A minibinder on the strand edge of a clostridial acetyltransferase

An isoleucine on one of the target's β-strands lay where the strand and helices of the starting binder converged. The target was a GNAT family N-acetyltransferase from Clostridia, possibly one domain of a larger protein, and the binder was a 68-residue minibinder. Every complex described here was modelled, and every outcome is a prediction drawn from those models rather than a measurement.

Target sequence: MALSLQKSEKHITTVDDIPIGVISLENRGEGNYYLGCLCLIPEYQHRGLGTGAFKYALEYYSDWRTITLVTPEDKTEDINFYTKKCGFCINGSEMDGNVKVVKFILQRDI

Starting binder: SLGLINIENMSIDEFIARVKEARDRVEGRPEIREALSSLLEVLERAMLHGDGDDVADILTETFRRRAA

Predicted complex (target, then binder):
């Protein structure tokens, strides 16, 4: 039985070498990744850069087959971003302690 | 152009230098220069208190707070 390494790599997102945010993906094996963080400073929000950073990271992790994440159910803007800009589908909900979170999945079709 | 910098093993001194260089290059965008100056203040405080060895955690929390 081979030991599977789970690795969460954090990267600073840059535009022209200016640090504007952070993205992290946790490798859960077999092309399955968990999106732990995708954050931009406010000055760079609402310019398509969040979508761009996400898609750039998928090219970096080119073996990806699924991406998953969770977000608190009251974060409507984030829910809309993941479903409308990044192509995620809602995949249920669960409790994370006292907080209800919405589950998301993006499956690679090609 | 977009890019990614892996920060899991980067020293805080190295990252501070990169932020300072980026701030010096920012022209006509005082809000970005101020954001970078605020980031530097956090990083320099962390270095003085001796907890700067975990740059990735400091940066992640800083950006999460500012993204809210």
């Amino acid at each position: 039985m081979a030991l599977s390494l789970q690795k969460s790599e954090k990267h600073i997102t840059t535009v022209d070498d200016i640090p504007i945010g952070v993205i992290s993906l946790e490798n859960r094996g077999e092309g399955n990744y968990y999106l732990g963080c995708l954050c931009l400073i406010p000055e760079y929000q609402h310019r398509g850069l969040g979508t761009g950073a996400f898609k750039y990271a998928l090219e970096y992790y080119s073996d990806w087959r699924t991406i998953t994440l969770v977000t608190p159910e009251d974060k409507t803007e984030d829910i809309n971003f993941y479903t409308k800009k990044c192509g995620f589908c809602i995949n249920g909900s669960e409790m994370d302690g006292n907080v209800k979170v919405v589950k998301f999945i993006l499956q690679r079709d090609i | 152009s977009l890019g990614l910098i892996n920060i899991e093993n980067m020293s805080i001194d190295e990252f501070i230098a990169r932020v300072k260089e980026a701030r010096d290059r920012v022209e006509g965008r005082p809000e970005i220069r101020e954001a970078l100056s605020s980031l530097l203040e956090v990083l320099e405080r962390a270095m003085l208190h001796g907890d700067g060895d975990d740059v990735a955690d400091i940066l992640t929390e800083t950006f999460r707070r500012r993204a809210a």

That isoleucine was Ile12. The binder's N-terminal strand paired with the target backbone through Lys10, Ile12, Thr14 and Asp16, while its three helices covered neighbouring strands and reached toward target Glu43 and Tyr44. All swaps were made in the binder, each mutant being built on and compared with the current lead, initially the starting design.

I32V+L36I+L59Q was predicted to impair binding. It yielded no reliable complex. In the lead, binder Ile32 had rested on target Glu43 and Tyr44, Leu36 on target Ile18 and Pro19, and Leu59 on target Ile12. Setting a polar amide against Ile12 was plausibly costly, although the two reshaped aliphatic side chains may also have fitted poorly.

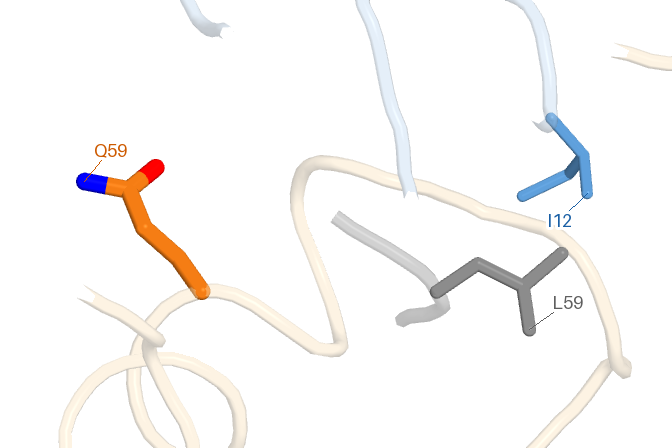
L59Q beside target Ile12, with the mutant laid onto the earlier design's pose; in the close-ups the old side chain is gray, the new one orange and target residues blue. These views use one predicted model apiece and draw its polar contacts as dashes; some don't hold up in repeat predictions, and the text doesn't count them.

G3K+R33Y+T60V was superior by the score and became the current lead. In the binder's third helix, Val60 kept the threonine's contact with target Lys10 and added target Val22, as suits a methyl replacing a hydroxyl. Lys3 preserved the backbone pairing with target Thr14, and lysine generally favours a strand more than glycine does. Nearby, binder Leu2 gained target Thr13 and Leu49, and binder Leu4 gained target Ile23. Position 33 made no lasting contact before or after, and no single swap could be credited.

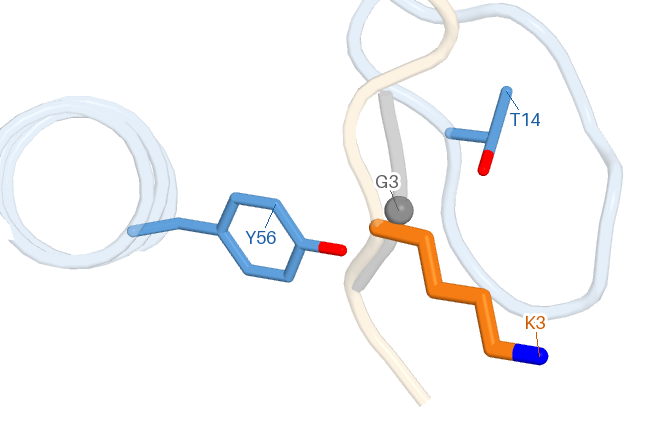
G3K with target Thr14 and Tyr56.

With R25K+A56I+L59A, the modelled interaction got weaker. Binder Lys25 retained the arginine's salt bridge to target Asp17, and Ile56 still touched target Lys10. Ala59, however, no longer reached target Ile12, and binder Ile7 slipped off target Lys10. A new contact between binder Ala67 and target Cys39 apparently did not make up for this lost packing.

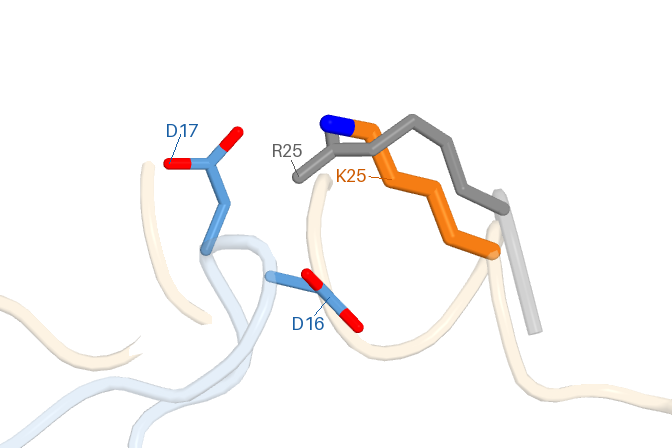
R25K with target Asp16 and Asp17.

L4A+A67P was far less likely to bind, by the model, and its placement was uncertain. Binder Leu4 had extended from the strand into a pocket formed by target His11, Thr13, Ile23, Ala53, Tyr56 and Ala57, which a methyl could hardly fill. Binder Ala67 had only grazed the target, making the emptied pocket the likelier cause.

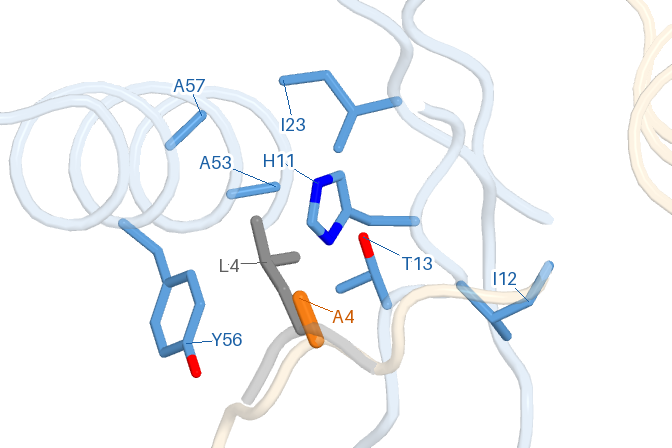
L4A among target His11, Thr13, Ile23, Ala53, Tyr56 and Ala57.

I5V+A67S left predicted binding essentially unchanged, and the lead was retained. Binder Val5 kept the backbone bond to target Ile12 but gave up packing on target Thr14, while binder Leu36 lost target Ile18. Ser67 remained as peripheral as the alanine. Valine shares isoleucine's strand-friendly β-branch, which may explain the tolerance.

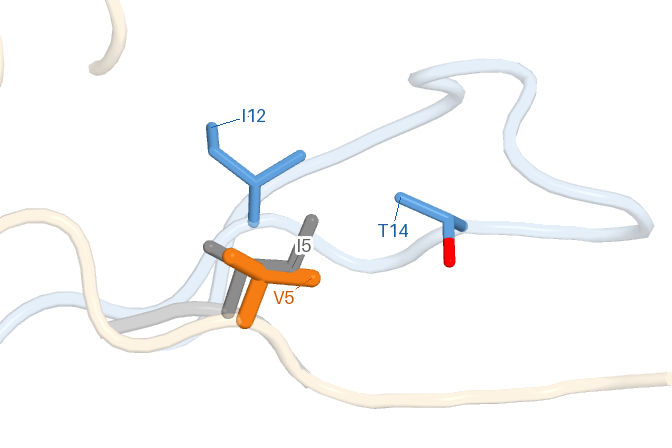
I5V with target Ile12 and Thr14.

L2F+A22N was far inferior by the score. The model could not place it with confidence. Binder Leu2 had fitted against target Thr13 and the helix bearing Leu49, Gly52, Ala53 and Tyr56, where a rigid ring may have been too bulky. Asn22 also brought a polar group to where the binder's first helix met target Ile18.

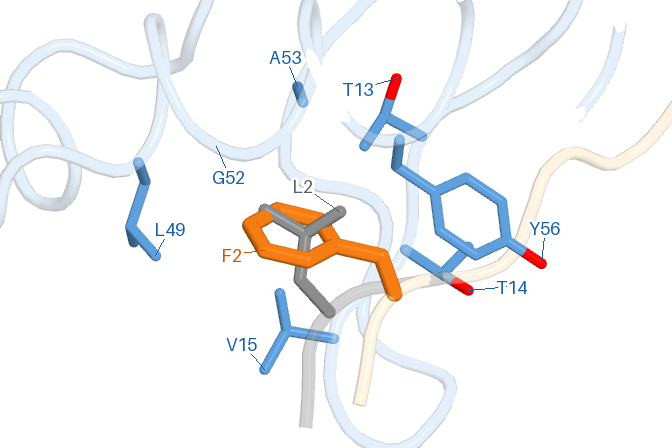
L2F with target Thr13, Leu49, Gly52, Ala53 and Tyr56.

For I7P+E8G+A22G, the modelled interaction got much weaker, and no dependable pose emerged. Binder Ile7 had paired with the backbone of target Lys10 and packed on Lys10 and Ile12; proline lacks the amide hydrogen used in such pairing. The glycines removed binder Glu8's side chain from target Glu9 and binder Ala22's methyl from target Ile18, and probably loosened the fold.

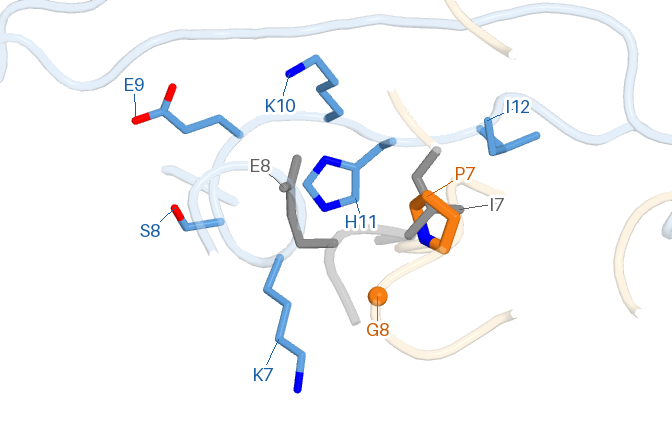
I7P+E8G along target Ser8, Glu9, Lys10 and Ile12.

L2D+I5W was predicted to impair binding severely. No trustworthy complex formed in the model. Asp2 offered a carboxylate to the largely nonpolar patch around target Leu49 and Ala53, while Trp5 put a large ring where binder Ile5 had lain on target Thr14. Either could have unsettled the paired strand.

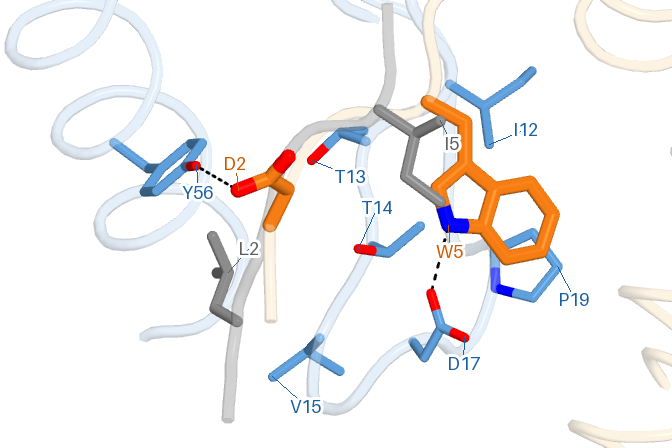
L2D+I5W with target Ile12, Thr13, Thr14 and Tyr56.

A35V+F63I was more likely to bind, by the model, and took over as the current lead. Binder Val35 packed on target Ile41, which alanine had merely brushed. Phe63 had spread over target Ile12, Pro19 through Val22, and Ile41; the smaller Ile63 settled on target Cys39, Leu40 and Ile41. Binder Arg29 gained a hydrogen bond to target Tyr44, binder Asp54 a salt bridge to target Lys10, and binder Ala56 a contact with target Val22. Although binder Glu8 and Val60 lost some contacts, the pair seemed to seat the helices better.

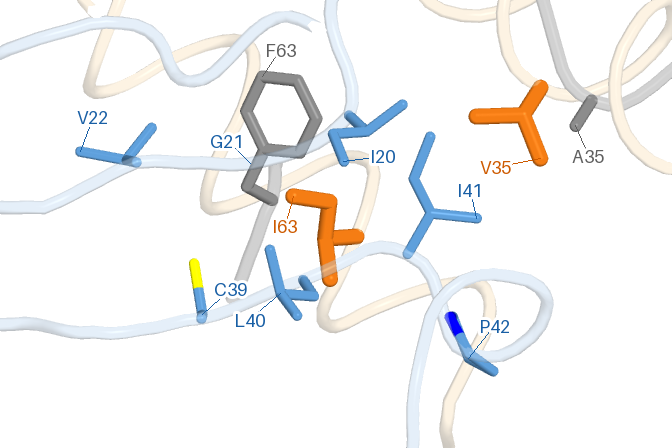
A35V+F63I with target Val22, Cys39, Leu40 and Ile41.

I5L+N6Q proved far inferior by the score and lacked a credible pose. Binder Asn6 had lain on target His11 and hydrogen-bonded to target Tyr60, a geometry that the longer glutamine might overshoot. Leu5 lacked the β-branch common to isoleucine and the tolerated valine. Both swaps looked conservative, and their effects could not be separated.

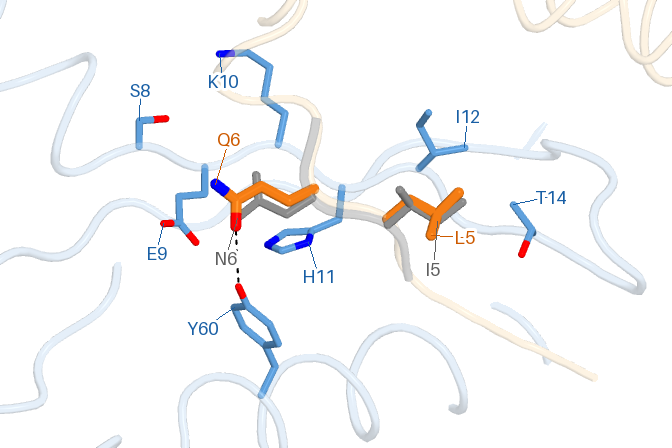
I5L+N6Q with target His11, Ile12, Thr14 and Tyr60.

K3E+E31D made the modelled interaction much weaker. Binder Glu3 still paired with target Thr14 but brought its negative charge close to target Asp17, and the shorter Asp31 scarcely reached target Glu43. Binder Val26 lost target Ile18 and binder Arg29 lost target Tyr44, though binder Arg25 formed a salt bridge with Asp17. Charge repulsion probably contributed.

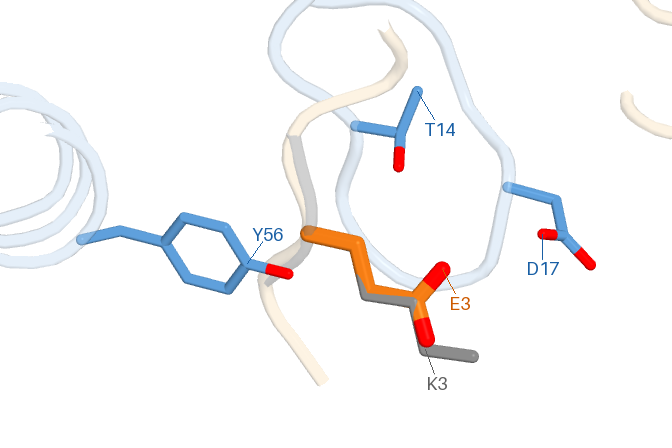
K3E with target Thr14, Asp17 and Tyr56.

I7F+F15L+R66E was much less likely to bind, by the model, which found no convincing placement. Binder Ile7 and Phe15 had both packed on target Ile12, with Phe15 also covering target Pro19, so enlarging one and shrinking the other may have spoiled that fit. Glu66 also reversed the charge that had formed a salt bridge with target Glu43.

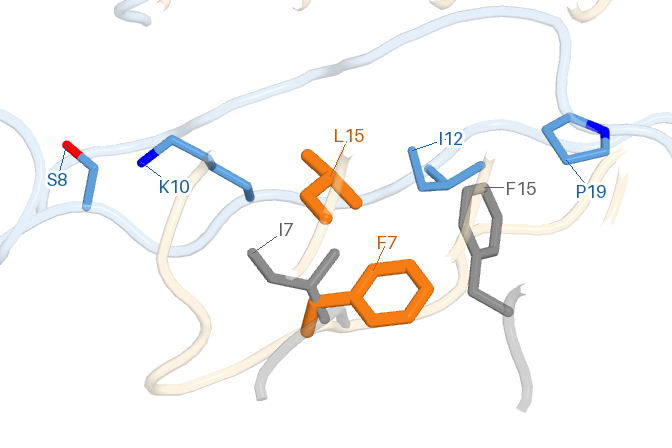
I7F+F15L with target Lys10, Ile12 and Pro19.

A large loss of binding was predicted for L59A+I63N. Its pose was unreliable. Binder Leu59 had covered target Ile12, Gly21 and Val22, and Ile63 had covered target Cys39, Leu40 and Ile41. Shortening one and making the other polar presumably stripped the third helix of much of its nonpolar face.

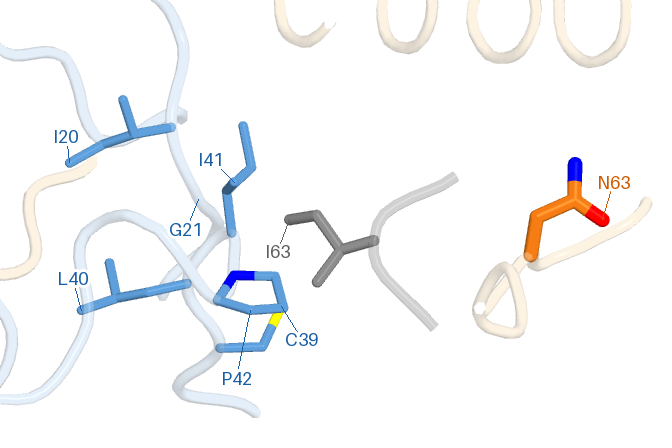
I63N near target Cys39, Leu40 and Ile41, with the mutant laid onto the earlier design's pose.

By the score, A56W+R66D was far inferior. Binder Trp56 extended the alanine's contacts with target Lys10 and Val22 to His11, Ile23 and Ser24, yet binder Asp54 and Asp57 both lost their salt bridges to Lys10. Asp66 touched target Pro42 instead of pairing with target Glu43, and binder Phe15 left target Pro19. The wider contact apparently did not repay the lost charge pairs.

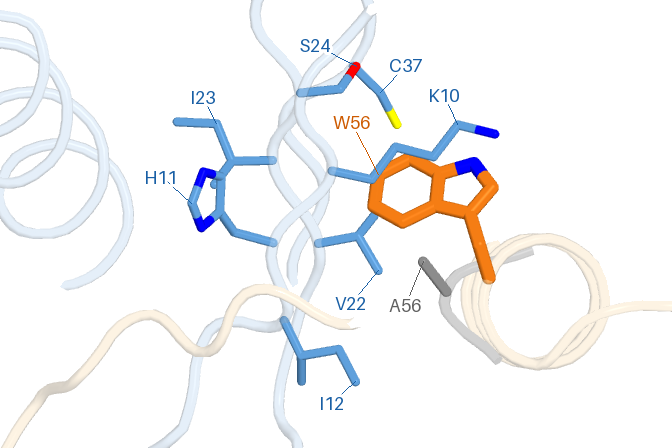
A56W with target Lys10, His11, Val22, Ile23 and Ser24.

L2V+R25Y was predicted to impair binding greatly, leaving the complex in doubt. Valine may have been too short to follow binder Leu2 onto target Leu49, Gly52, Ala53 and Tyr56. Tyr25 meanwhile removed the guanidinium of a binder arginine that had hydrogen-bonded to the backbone of target Asp16.

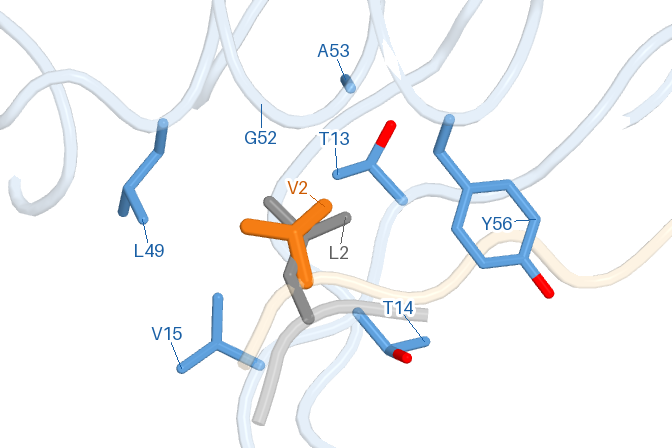
L2V with target Leu49, Gly52, Ala53 and Tyr56.

The modelled interaction of R29K+L59F+I63H was much weaker. Binder Lys29 lost the hydrogen bond to target Tyr44. Phe59 spread across target Pro19 through Val22 and Ile41 but left Ile12, and the more polar His63 held only Ile41. Binder Arg25 and Arg66 also lost their bonds to target Asp16 and Glu43, respectively, suggesting that the rings had shifted the helices.

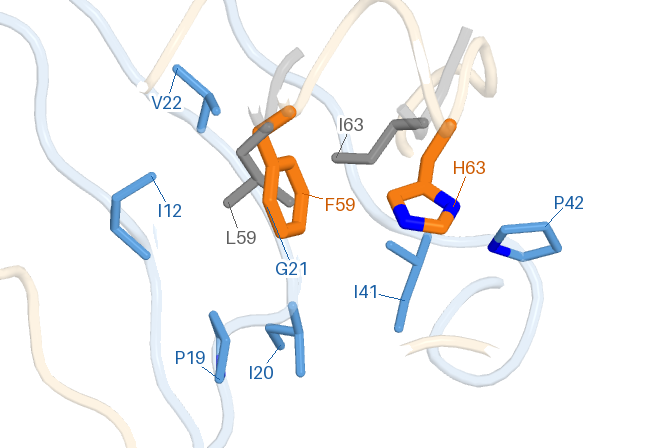
L59F+I63H with target Ile12, Pro19, Val22 and Ile41.

R18F+E31K was predicted to improve binding and became the current lead. In the binder's first helix, Arg18 had made no persistent contact, whereas Phe18 lay across target Thr14, Asp17 and Pro19. Lys31 packed on target Glu43 as the glutamate had, but with a complementary charge, although no salt bridge appeared. Binder Arg25 added a bond to the backbone of target Asp17, and binder Ile32 reached target Ile41. New packing and relief of repulsion may both have helped.

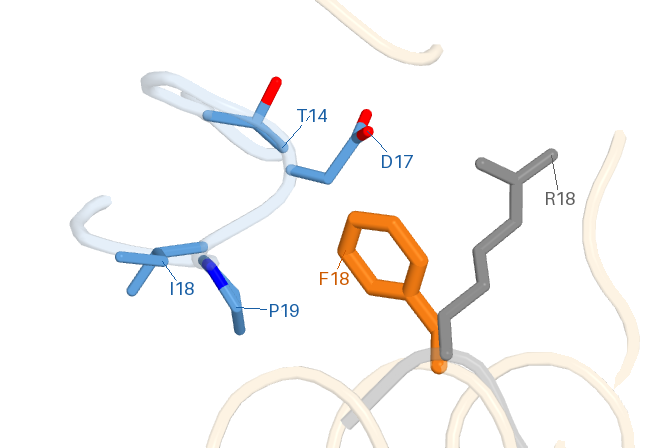
R18F with target Thr14, Asp17, Ile18 and Pro19.

A22G+I58V was far less likely to bind, by the model. Binder Gly22 hardly touched target Ile18, on which the alanine had packed, and glycine tends to destabilize helices. Position 58 had no steady target contact with either side chain, so any effect there was presumably indirect. Binder Phe15, Asp54 and Ala56 lost target Pro19, Lys10 and Val22, respectively, while binder Glu8 and Val60 picked up target Glu9 and Cys37.

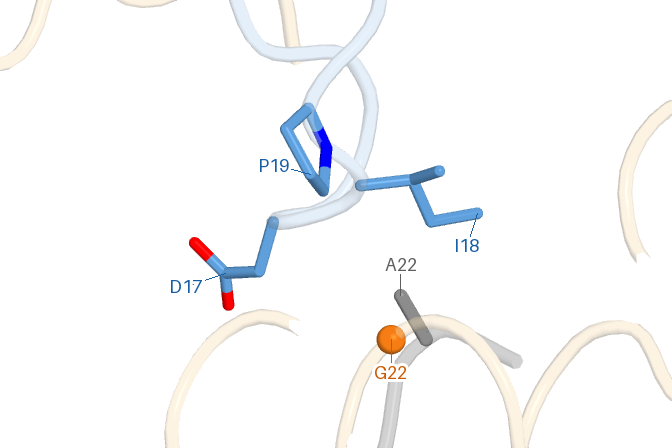
A22G with target Asp17, Ile18 and Pro19.

The best design overall thus carried G3K+R18F+E31K+R33Y+A35V+T60V+F63I. It was far superior to the start by the score, and its interface was modelled with confidence.

Final binder: SLKLINIENMSIDEFIAFVKEARDRVEGRPKIYEVLSSLLEVLERAMLHGDGDDVADILVETIRRRAA

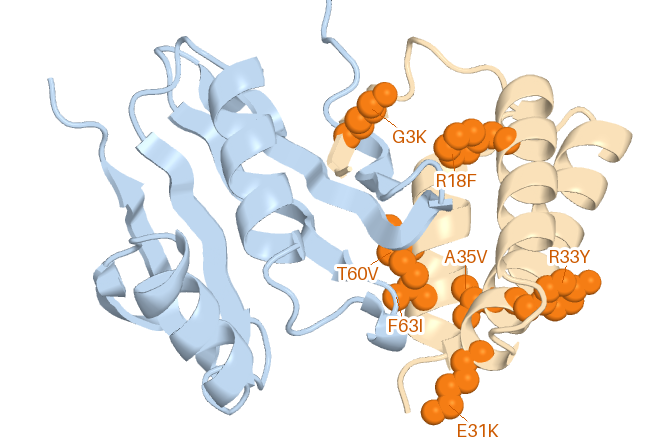
The final complex, with the target pale blue, the binder pale orange and the side chains that differ from the start as orange spheres.

The predictions favoured a binder strand paired along target Lys10 to Asp16, with Leu2 and Leu4 seated against the helix bearing target Ala53 and Tyr56, a β-branched residue at binder position 5, and Asn6 within reach of target Tyr60. Binder Ile7, Phe15 and Leu59 enclosed target Ile12. Binder Phe18 covered target Pro19 and binder Ala22 met target Ile18, while medium-sized aliphatic side chains at binder positions 32, 35, 60 and 63 suited target Val22 and Cys39 through Ile41. Around the rim, the models favoured binder Asp54 and Asp57 beside target Lys10, and lysine or arginine at binder positions 3, 25, 31 and possibly 66, near the target's acidic residues.

Since every mutant combined swaps, these preferences remain inferences. The predictions argued against shortened or polar side chains at the nonpolar anchors, large rings at binder positions 2, 5, 7, 56 and 59, proline in the backbone pairing, glycine at binder position 22, and added carboxylates near target Asp17 or Glu43.